# Mutating a nanobody against a DUF2147 domain-containing protein

Target, a DUF2147 domain-containing protein from Bacteroidota: MRLLSILILSLTCLLKPAYGPDTDTPANRICGKWESSEKNLVVEVYPYKNTFRAKMIRFTGGVSKAQPMESITDKKNPDPALRNRKVLGMDVVENLVYNPKSDSWENGRIYEIQSGKTWSAAAYLENENTLKVKGYWKVKLLGKTMTFHRL

Starting binder, a 125-residue nanobody (VHH): QVQLVESGGGLVQTGGSLRLSCAASGRTSSNPLYGWFRQAPGKEREFVSSIYVSDGNPFYANSVKGRFTISRDNAKNTVYLQMNSLKAEDTAVYYCAAANFFVFDVEDPDAYNYWGQGTQVTVSS

Backbone model:
Amino acid sequence: MRLLSILILSLTCLLKPAYGPDTDTPANRICGKWESSEKNLVVEVYPYKNTFRAKMIRFTGGVSKAQPMESITDKKNPDPALRNRKVLGMDVVENLVYNPKSDSWENGRIYEIQSGKTWSAAAYLENENTLKVKGYWKVKLLGKTMTFHRL
Amino acid sequence: QVQLVESGGGLVQTGGSLRLSCAASGRTSSNPLYGWFRQAPGKEREFVSSIYVSDGNPFYANSVKGRFTISRDNAKNTVYLQMNSLKAEDTAVYYCAAANFFVFDVEDPDAYNYWGQGTQVTVSS
Repeated sequence: MRLLSILILSLTCLLKPAYGPDTDTPANRICGKWESSEKNLVVEVYPYKNTFRAKMIRFTGGVSKAQPMESITDKKNPDPALRNRKVLGMDVVENLVYNPKSDSWENGRIYEIQSGKTWSAAAYLENENTLKVKGYWKVKLLGKTMTFHRL
Repeated sequence: QVQLVESGGGLVQTGGSLRLSCAASGRTSSNPLYGWFRQAPGKEREFVSSIYVSDGNPFYANSVKGRFTISRDNAKNTVYLQMNSLKAEDTAVYYCAAANFFVFDVEDPDAYNYWGQGTQVTVSS
């Protein structure tokens, strides 16, 4: 009897992490960890107030024997005060807002690390495991599309 | 680190063809985008063409569309630029470039992290 209670408790603890930012609201479907099709970066999408952000979890850009991932800094940032911040854990997408009418996340900003430039961003789910992210100029709707796969 | 080595440049008459090669070595599996840029004497470096590794999606400057074709041999880690119907305006040093993050403005040289030494293309009448 008492040994069964311990097993049940252990099983419930293993199931608890299933709840998180990728849960039951339509807007929260964007949340979670996403790997690029090129497999050169992983981001985590998470809620921030009434918006969504994405932060760098893993990347290969700029990494070498002399420059491990954890040491890479935001050297190209137009603000000199930000150039020493680490790329690992840095927000690269901000202010994505869910639009239920189009089933998309819109009005975001995406930061391009290697150029120091910021673009407008929008995203949509092609399916539950495939995220498409568009970056574009203010006056152009044609953007480059990134493809990510849910981890 | 990534090294890029261009080859295939040379002298060619107007209307002729050349094929440029860019051999990539080192940590090439992390480079989602390869590009070709060119610089004529006294001019700024300008975009020619680029290709994404994952899907082979090509981009071209308007001045070369229909005449130039970019391609990649995944097995050889080599990017090619087939240049047909060459014009005097195509005379330049051609540079191979690579980016190791996704690039939204593929025409911006500041978005590319690695550069080759360049190969001269001269188109004479």

The site spans target strands and loops. The strands offer a hydrophobic patch around Ile110, Trp119 and Met146, along with charged Glu112, Lys117 and Lys144, while the loops present Glu38, Asn40, Gly61 and Gln114. The nanobody meets this surface mainly through CDR3.

Numbering is sequential along each chain, not an antibody scheme, and residues below belong to the binder unless marked as the target's. Nothing here is measured: all structures and effects on binding are computed predictions. Each step is compared with the parent, the best design so far.

## Step 1: N100A and F101L

In CDR3, Asn100 makes a backbone hydrogen bond to target Asn40 and touches target Gly61. Phe101 lies against target Met56, Phe59, Gly61 and Gln114, with a backbone bond to the last.

The pair likely favors complex formation and becomes the parent. Ala100 keeps the same contacts, suggesting that the amide is dispensable, while Leu101 touches only target Gln114. Ser30 gains a backbone bond to target Asn40 and Val103 reaches target Gln114, so smaller side chains may let the loops settle closer.

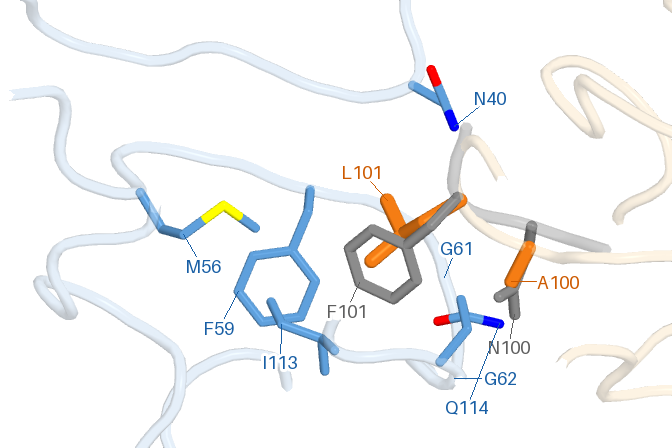
N100A and F101L, with old side chains gray, new ones orange, and target residues including Asn40, Gly61 and Gln114 blue. Dashes in these pictures mark polar contacts in a single prediction; only those that persist from model to model count as bonds in the text.

## Step 2: P32R and V103K

Pro32 in CDR1 rests on target Glu38, and Val103 in CDR3 on target Gln114.

The interface is plausibly much less stable, and the parent stays. The variant cannot be placed reliably, so contacts offer no explanation. Long cationic side chains may not fit where compact ones sat.

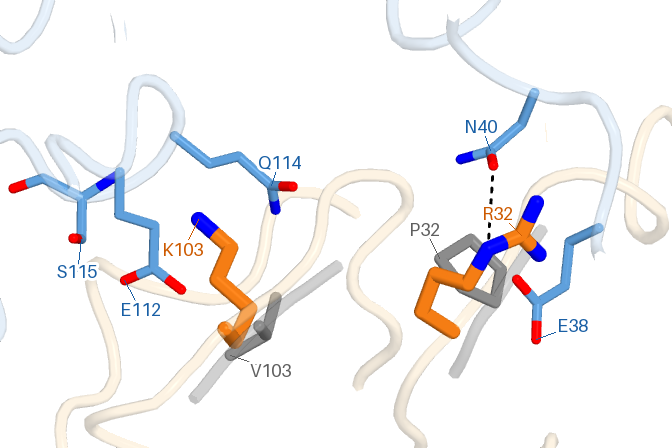
P32R and V103K near target Glu38, Glu112 and Gln114.

## Step 3: D108N and A111H

In CDR3, Asp108 forms a salt bridge with target Lys117, and Ala111 a backbone hydrogen bond with target Gln114.

The change is predicted to reduce affinity sharply. His111 keeps its bond and adds contact with target Ser115, but neutral Asn108 loses the bridge, and Asp110 loses its backbone bond to target Lys76. The missing charge is a plausible cause, though histidine's bulk may contribute.

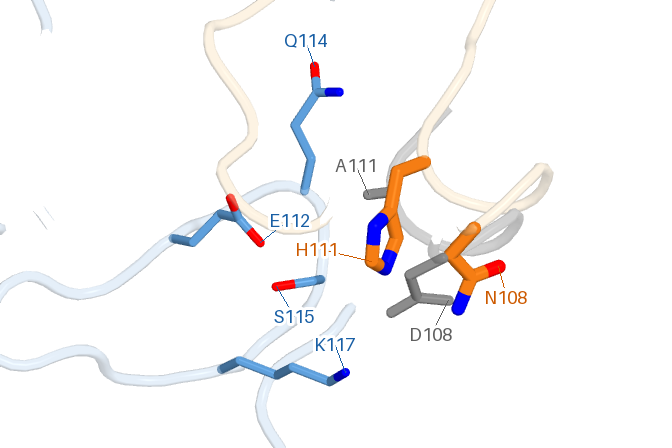
D108N and A111H near target Gln114, Ser115 and Lys117.

## Step 4: F59P and L101F

The binder's Phe59, in CDR2, leans on target Lys144, and Leu101 on target Gln114.

These mutations likely disfavor complex formation strongly. Phe101 spreads over target Met56, Phe59, Gly61, Ile113 and Gln114, but Pro59 has no lasting contact. The backbone bonds from Ser30 to target Asn40 and Phe104 to target Lys144 disappear, as does Asp105's salt bridge to target Lys117. Proline may distort CDR2, or the larger ring may displace CDR3.

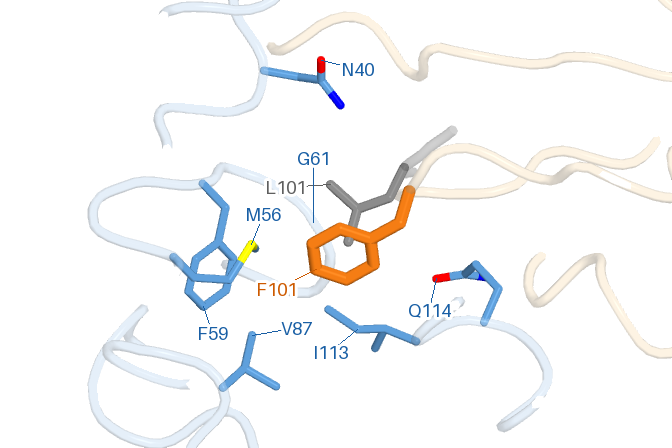
L101F among target Met56, Phe59, Ile113 and Gln114.

## Step 5: S30D and P32D

In CDR1, Ser30 touches target Asn40 and makes a backbone bond to it, while Pro32 meets target Glu38.

The resulting interface is plausibly far less stable. No dependable pose emerges, though repulsion between the new carboxylates and target Glu38 is a reasonable guess.

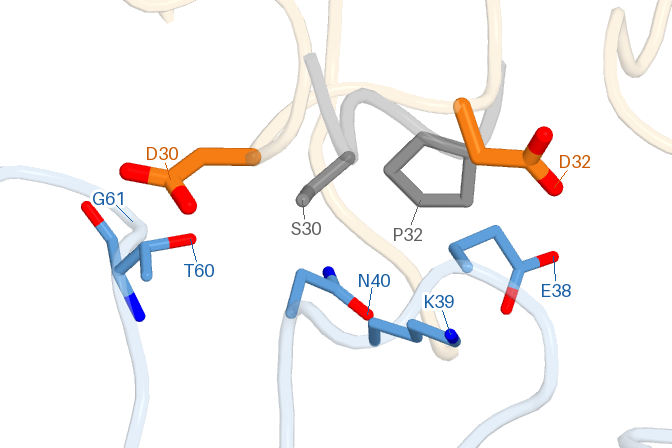
S30D and P32D, drawn on the parent's pose, near target Glu38, Lys39 and Asn40.

## Step 6: A111P and Y114R

Ala111 has its backbone bond to target Gln114, and Tyr114, at the end of CDR3, hydrogen-bonds to the backbone of target Gly62.

The variant is modelled as affinity-reducing. Pro111 touches target Gln114 and Ser115 without the bond, perhaps because proline lacks an amide hydrogen, and Arg114 finds no steady partner. Val103 also leaves target Gln114, while target Lys144 loses its contact with Val106 and its backbone bond with Phe104.

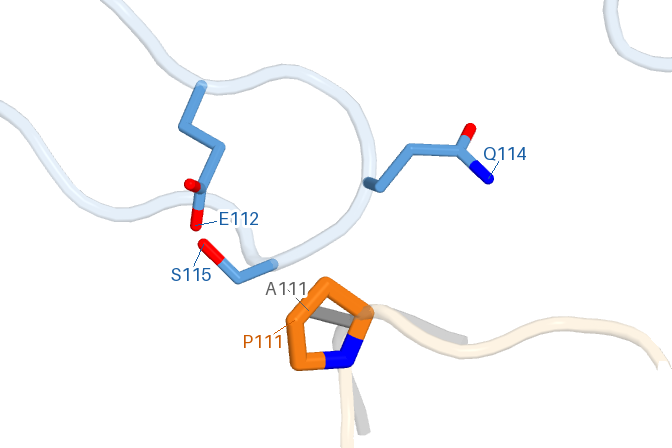
A111P beside target Glu112, Gln114 and Ser115.

## Step 7: P32Y and A100N

Pro32 sits against target Glu38, and Ala100 contacts target Asn40 and Gly61.

Together the mutations likely disfavor complex formation by a wide margin, and the binder's placement becomes uncertain. The starting design accommodates Asn100, so suspicion falls more on replacing the small, rigid proline, though that mutation is not isolated.

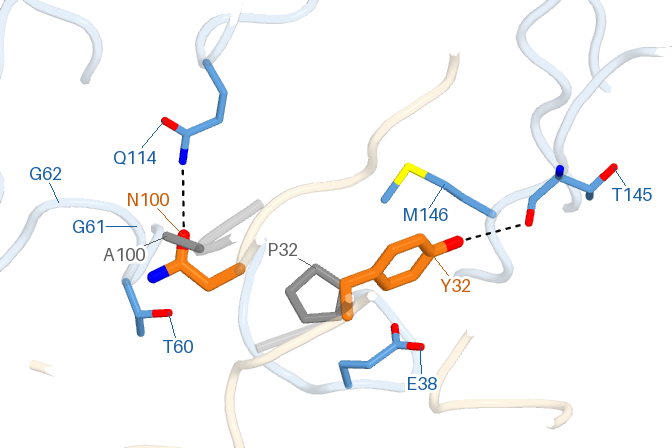
P32Y and A100N with target Glu38, Gly61 and Gln114.

## Step 8: A100N and F104L

Ala100 adjoins target Asn40 and Gly61. Phe104, in CDR3, nestles among target Ile110, Glu112, Trp119, Gly135, Lys144 and Met146, with backbone bonds to target Glu112 and Lys144.

The interface is plausibly much weaker, with no trustworthy pose to inspect. Leucine may underfill the hydrophobic patch, and the return of Asn100 may add a cost.

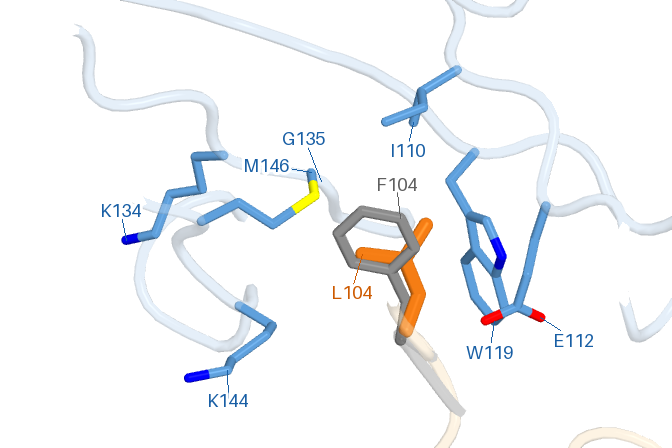
F104L among target Ile110, Trp119 and Met146.

## Step 9: R27Y and F59D

Arg27 in CDR1 only grazes target Val63, while the binder's Phe59 lies against target Lys144.

The change is predicted to enhance affinity, and both mutations are carried forward. Tyr27 makes no persistent contact, but Asp59 forms a salt bridge with target Lys144. That lysine loses its backbone bond with Phe104 and its contact with Val106, so pairing its charge seems worth more than the interactions given up.

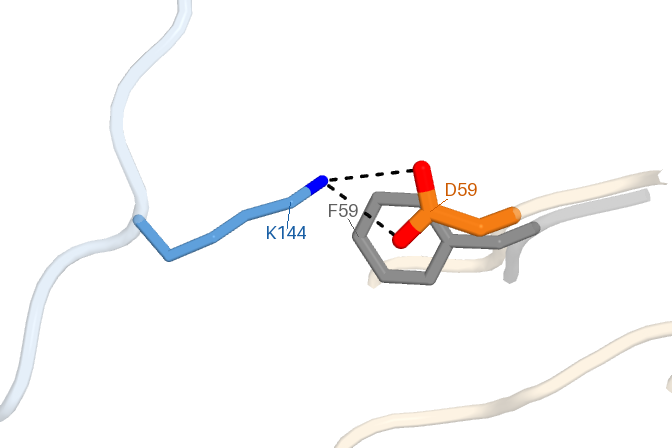
F59D beside target Lys144.

## Step 10: Y27R and P109E

Neither Tyr27 in CDR1 nor Pro109 in CDR3 touches the target consistently.

The pair likely leaves complex formation about unchanged, and the parent is retained. Arg27 and Glu109 also lack steady contacts. Restoring arginine at no evident cost suggests that Asp59 supplies the gain in step 9.

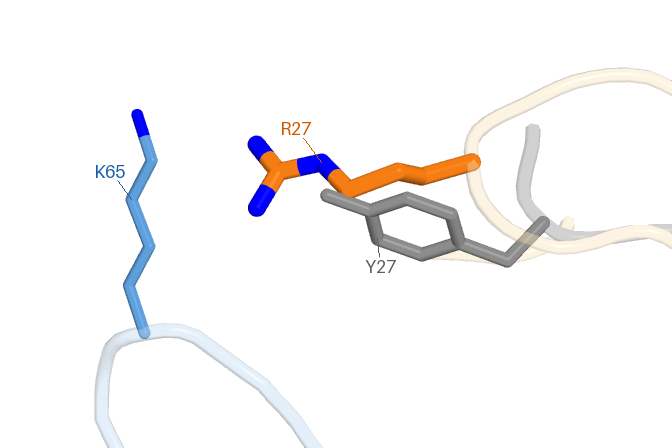
Y27R with target Lys65.

## Step 11: F102I and D110P

In CDR3, Phe102 covers target Lys144, Thr145 and Met146, and Asp110 makes a backbone bond to target Lys76.

The interface is plausibly far less stable. Pro110 keeps the bond, but Ile102 retains only target Met146 from that strand. Target Gln114 trades its contacts with Val103, Ala111 and Asn113 in part for backbone bonds with Leu101 and Ile102. Losing the broad ring may rearrange CDR3, and new packing against target Glu38 and Ile113 apparently does not compensate.

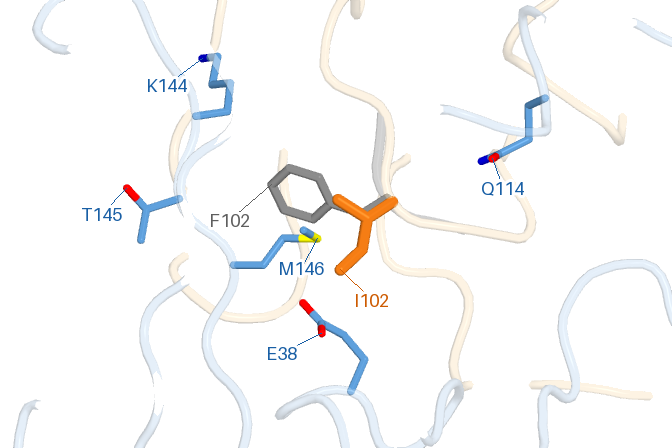
F102I near target Gln114, Lys144, Thr145 and Met146.

## Step 12: F102Y and F104Y

Phe102 lies along target Lys144 to Met146, and Phe104 occupies the patch around target Ile110 and Trp119. Each gains a hydroxyl.

The expected effect is a large loss of affinity, and no reliable binding geometry is found. Burying a hydroxyl without a hydrogen-bond partner is costly, which could apply at either position.

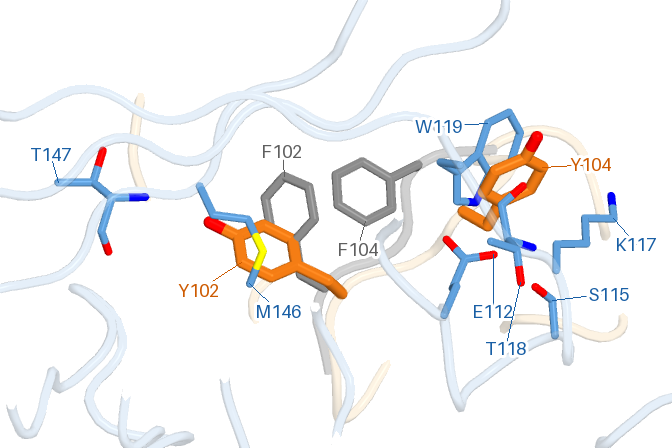
F102Y and F104Y, drawn on the parent's pose, near target Glu112, Trp119 and Met146.

## Step 13: D59F and A111S

Asp59 pairs with target Lys144. Ala111 both touches target Gln114 and makes a backbone bond to it.

These mutations likely disfavor complex formation heavily. Phe59 offers the lysine packing but no salt bridge, and Ser111 keeps the bond but loses the packing. This fits a preference for aspartate at 59, although serine may share the blame.

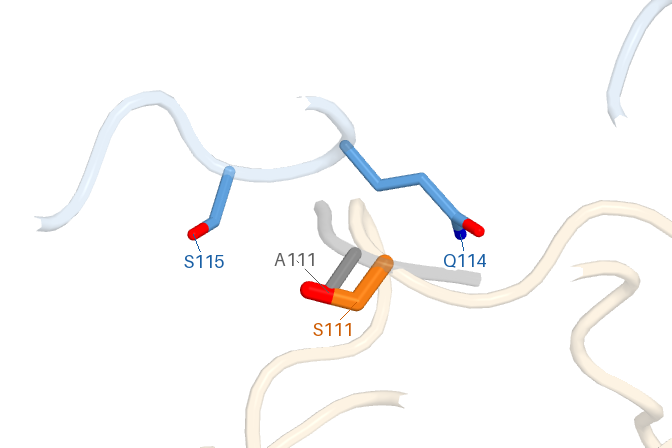
A111S beside target Gln114 and Ser115.

## Step 14: F104L and Y114S

Phe104 fills the hydrophobic patch, whereas Tyr114 now only brushes target Gly62.

The interface is plausibly much less stable. Leu104 keeps the backbone bond to target Glu112 but packs only against target Trp119 and Gly135, and Ser114 has no lasting contact. Leu101 gains contacts, while Val103, Asp110 and Asn113 lose theirs. As in step 8, leucine seems too small to replace the ring.

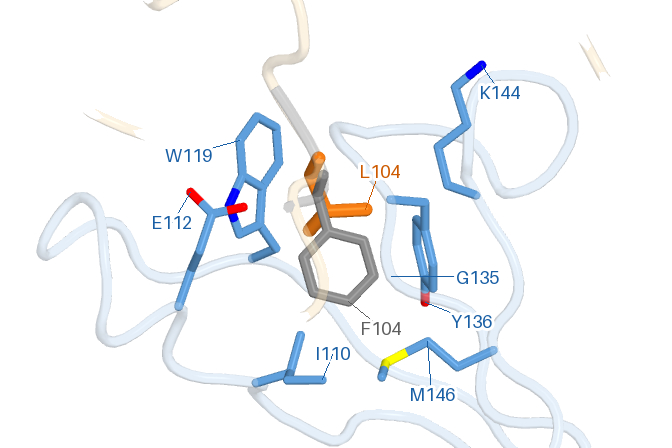
F104L with target Ile110, Trp119, Gly135 and Met146.

## Step 15: D59E and N113T

Asp59 bridges to target Lys144, and Asn113 in CDR3 hydrogen-bonds to target Gln114.

The variant is computed to reduce affinity. Both interactions survive and Glu59 also packs against the lysine, although Val103 slips off target Gln114. The contacts do little to explain this result.

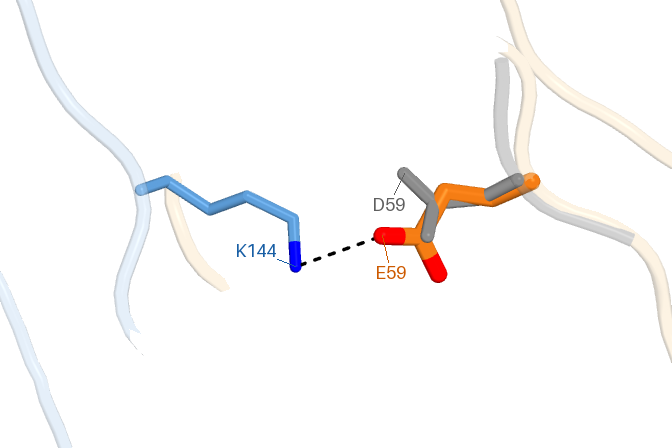
D59E beside target Lys144.

## Step 16: V106P and P109E

In this parent, neither Val106 nor Pro109 of CDR3 holds a steady contact with the target.

The pair likely favors complex formation and becomes the parent. Pro106 rests against target Lys144, and Val103 gains contact with target Glu112, although Asp108 also comes close to that like charge. Glu109 remains without a partner and was part of the neutral step 10, so Pro106 is the likelier contributor, perhaps by stiffening the loop.

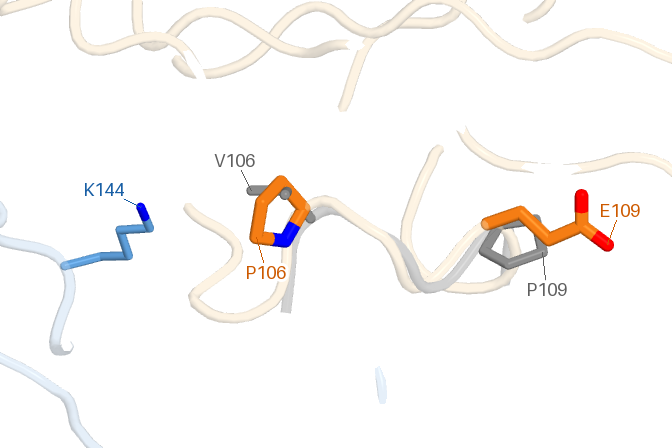
V106P and P109E with target Lys144.

## Step 17: F104I and Y114I

Phe104 still spans the hydrophobic patch, and Tyr114 lightly touches target Gly62.

The interface is plausibly far weaker. Ile104 keeps its backbone bond but no longer packs against target Glu112 or Lys144, and Ile114 makes no steady contact. Phe102 shifts from target Lys144 and Thr145 to target Leu41, Leu101 reaches target Phe59 and Ile113, and Val103 leaves target Glu112. A branched side chain may seat the loop differently from a flat ring.

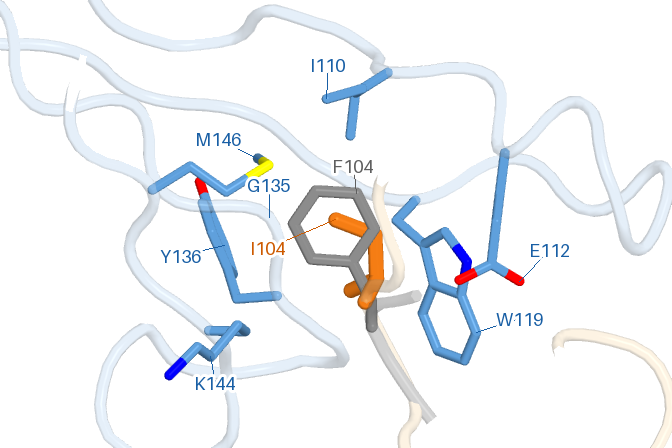
F104I among target Ile110, Trp119, Lys144 and Met146.

## Step 18: N31I and F104W

Asn31 in CDR1 has no stable target contact, while Phe104 touches target Ile110, Trp119, Met146 and their neighbors.

The change is predicted to lower affinity. Ile31 stays unengaged, and Trp104 keeps the phenylalanine's contacts while adding a hydrogen bond to the backbone of target Lys144. Leu101 reaches target Ile113, but Val103 loses its packing with target Glu112, and Ala111 with target Gln114. The larger ring may nudge the loop outward, though a cost from Ile31 cannot be excluded.

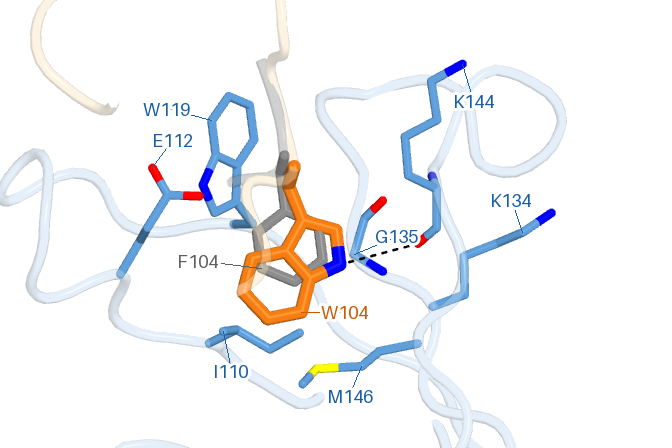
F104W among target Ile110, Glu112, Trp119 and Lys144.

## The final design and what the target wants

The best design overall comes from step 16 and carries R27Y, F59D, N100A, F101L, V106P and P109E. It is predicted to bind far better than the start, with a confidently modelled interface.

Final sequence: QVQLVESGGGLVQTGGSLRLSCAASGYTSSNPLYGWFRQAPGKEREFVSSIYVSDGNPDYANSVKGRFTISRDNAKNTVYLQMNSLKAEDTAVYYCAAAALFVFDPEDEDAYNYWGQGTQVTVSS

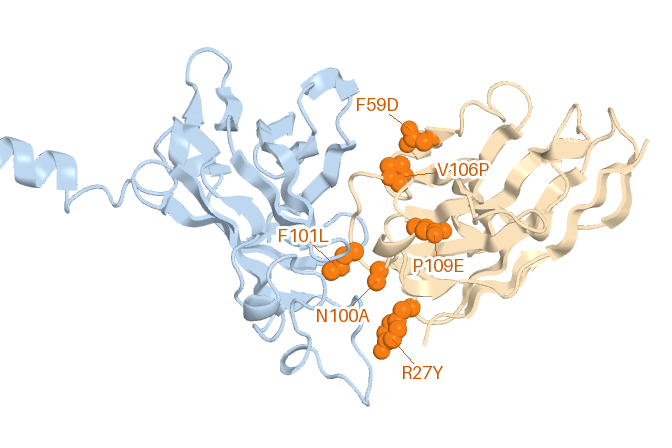
The whole final complex, with the target pale blue, the binder pale orange, and side chains that differ from the start as orange spheres.

The predictions favor a CDR3 built around phenylalanines: Phe104 on the patch formed by target Ile110, Trp119 and Met146, and Phe102 along target Lys144 to Met146. Around them they favor smaller nonpolar residues, namely Ala100, Leu101, Val103 and Pro106.

They also favor acidic partners for the target's lysines, with Asp59 at Lys144 and both Asp105 and Asp108 at Lys117. On the target's loops, Ser30 and Ala100 bond to target Asn40, Pro32 meets target Glu38, and Ala111 and Asn113 hold target Gln114. Positions 27 and 109 appear tolerant.

The predictions disfavor variants that replace Pro32 or Ala111, remove the charge at 59 or 108, or exchange either phenylalanine. Tryptophan at 104 comes with a smaller predicted loss than leucine, isoleucine or tyrosine. Because every step changes two residues, each single-position preference remains an inference.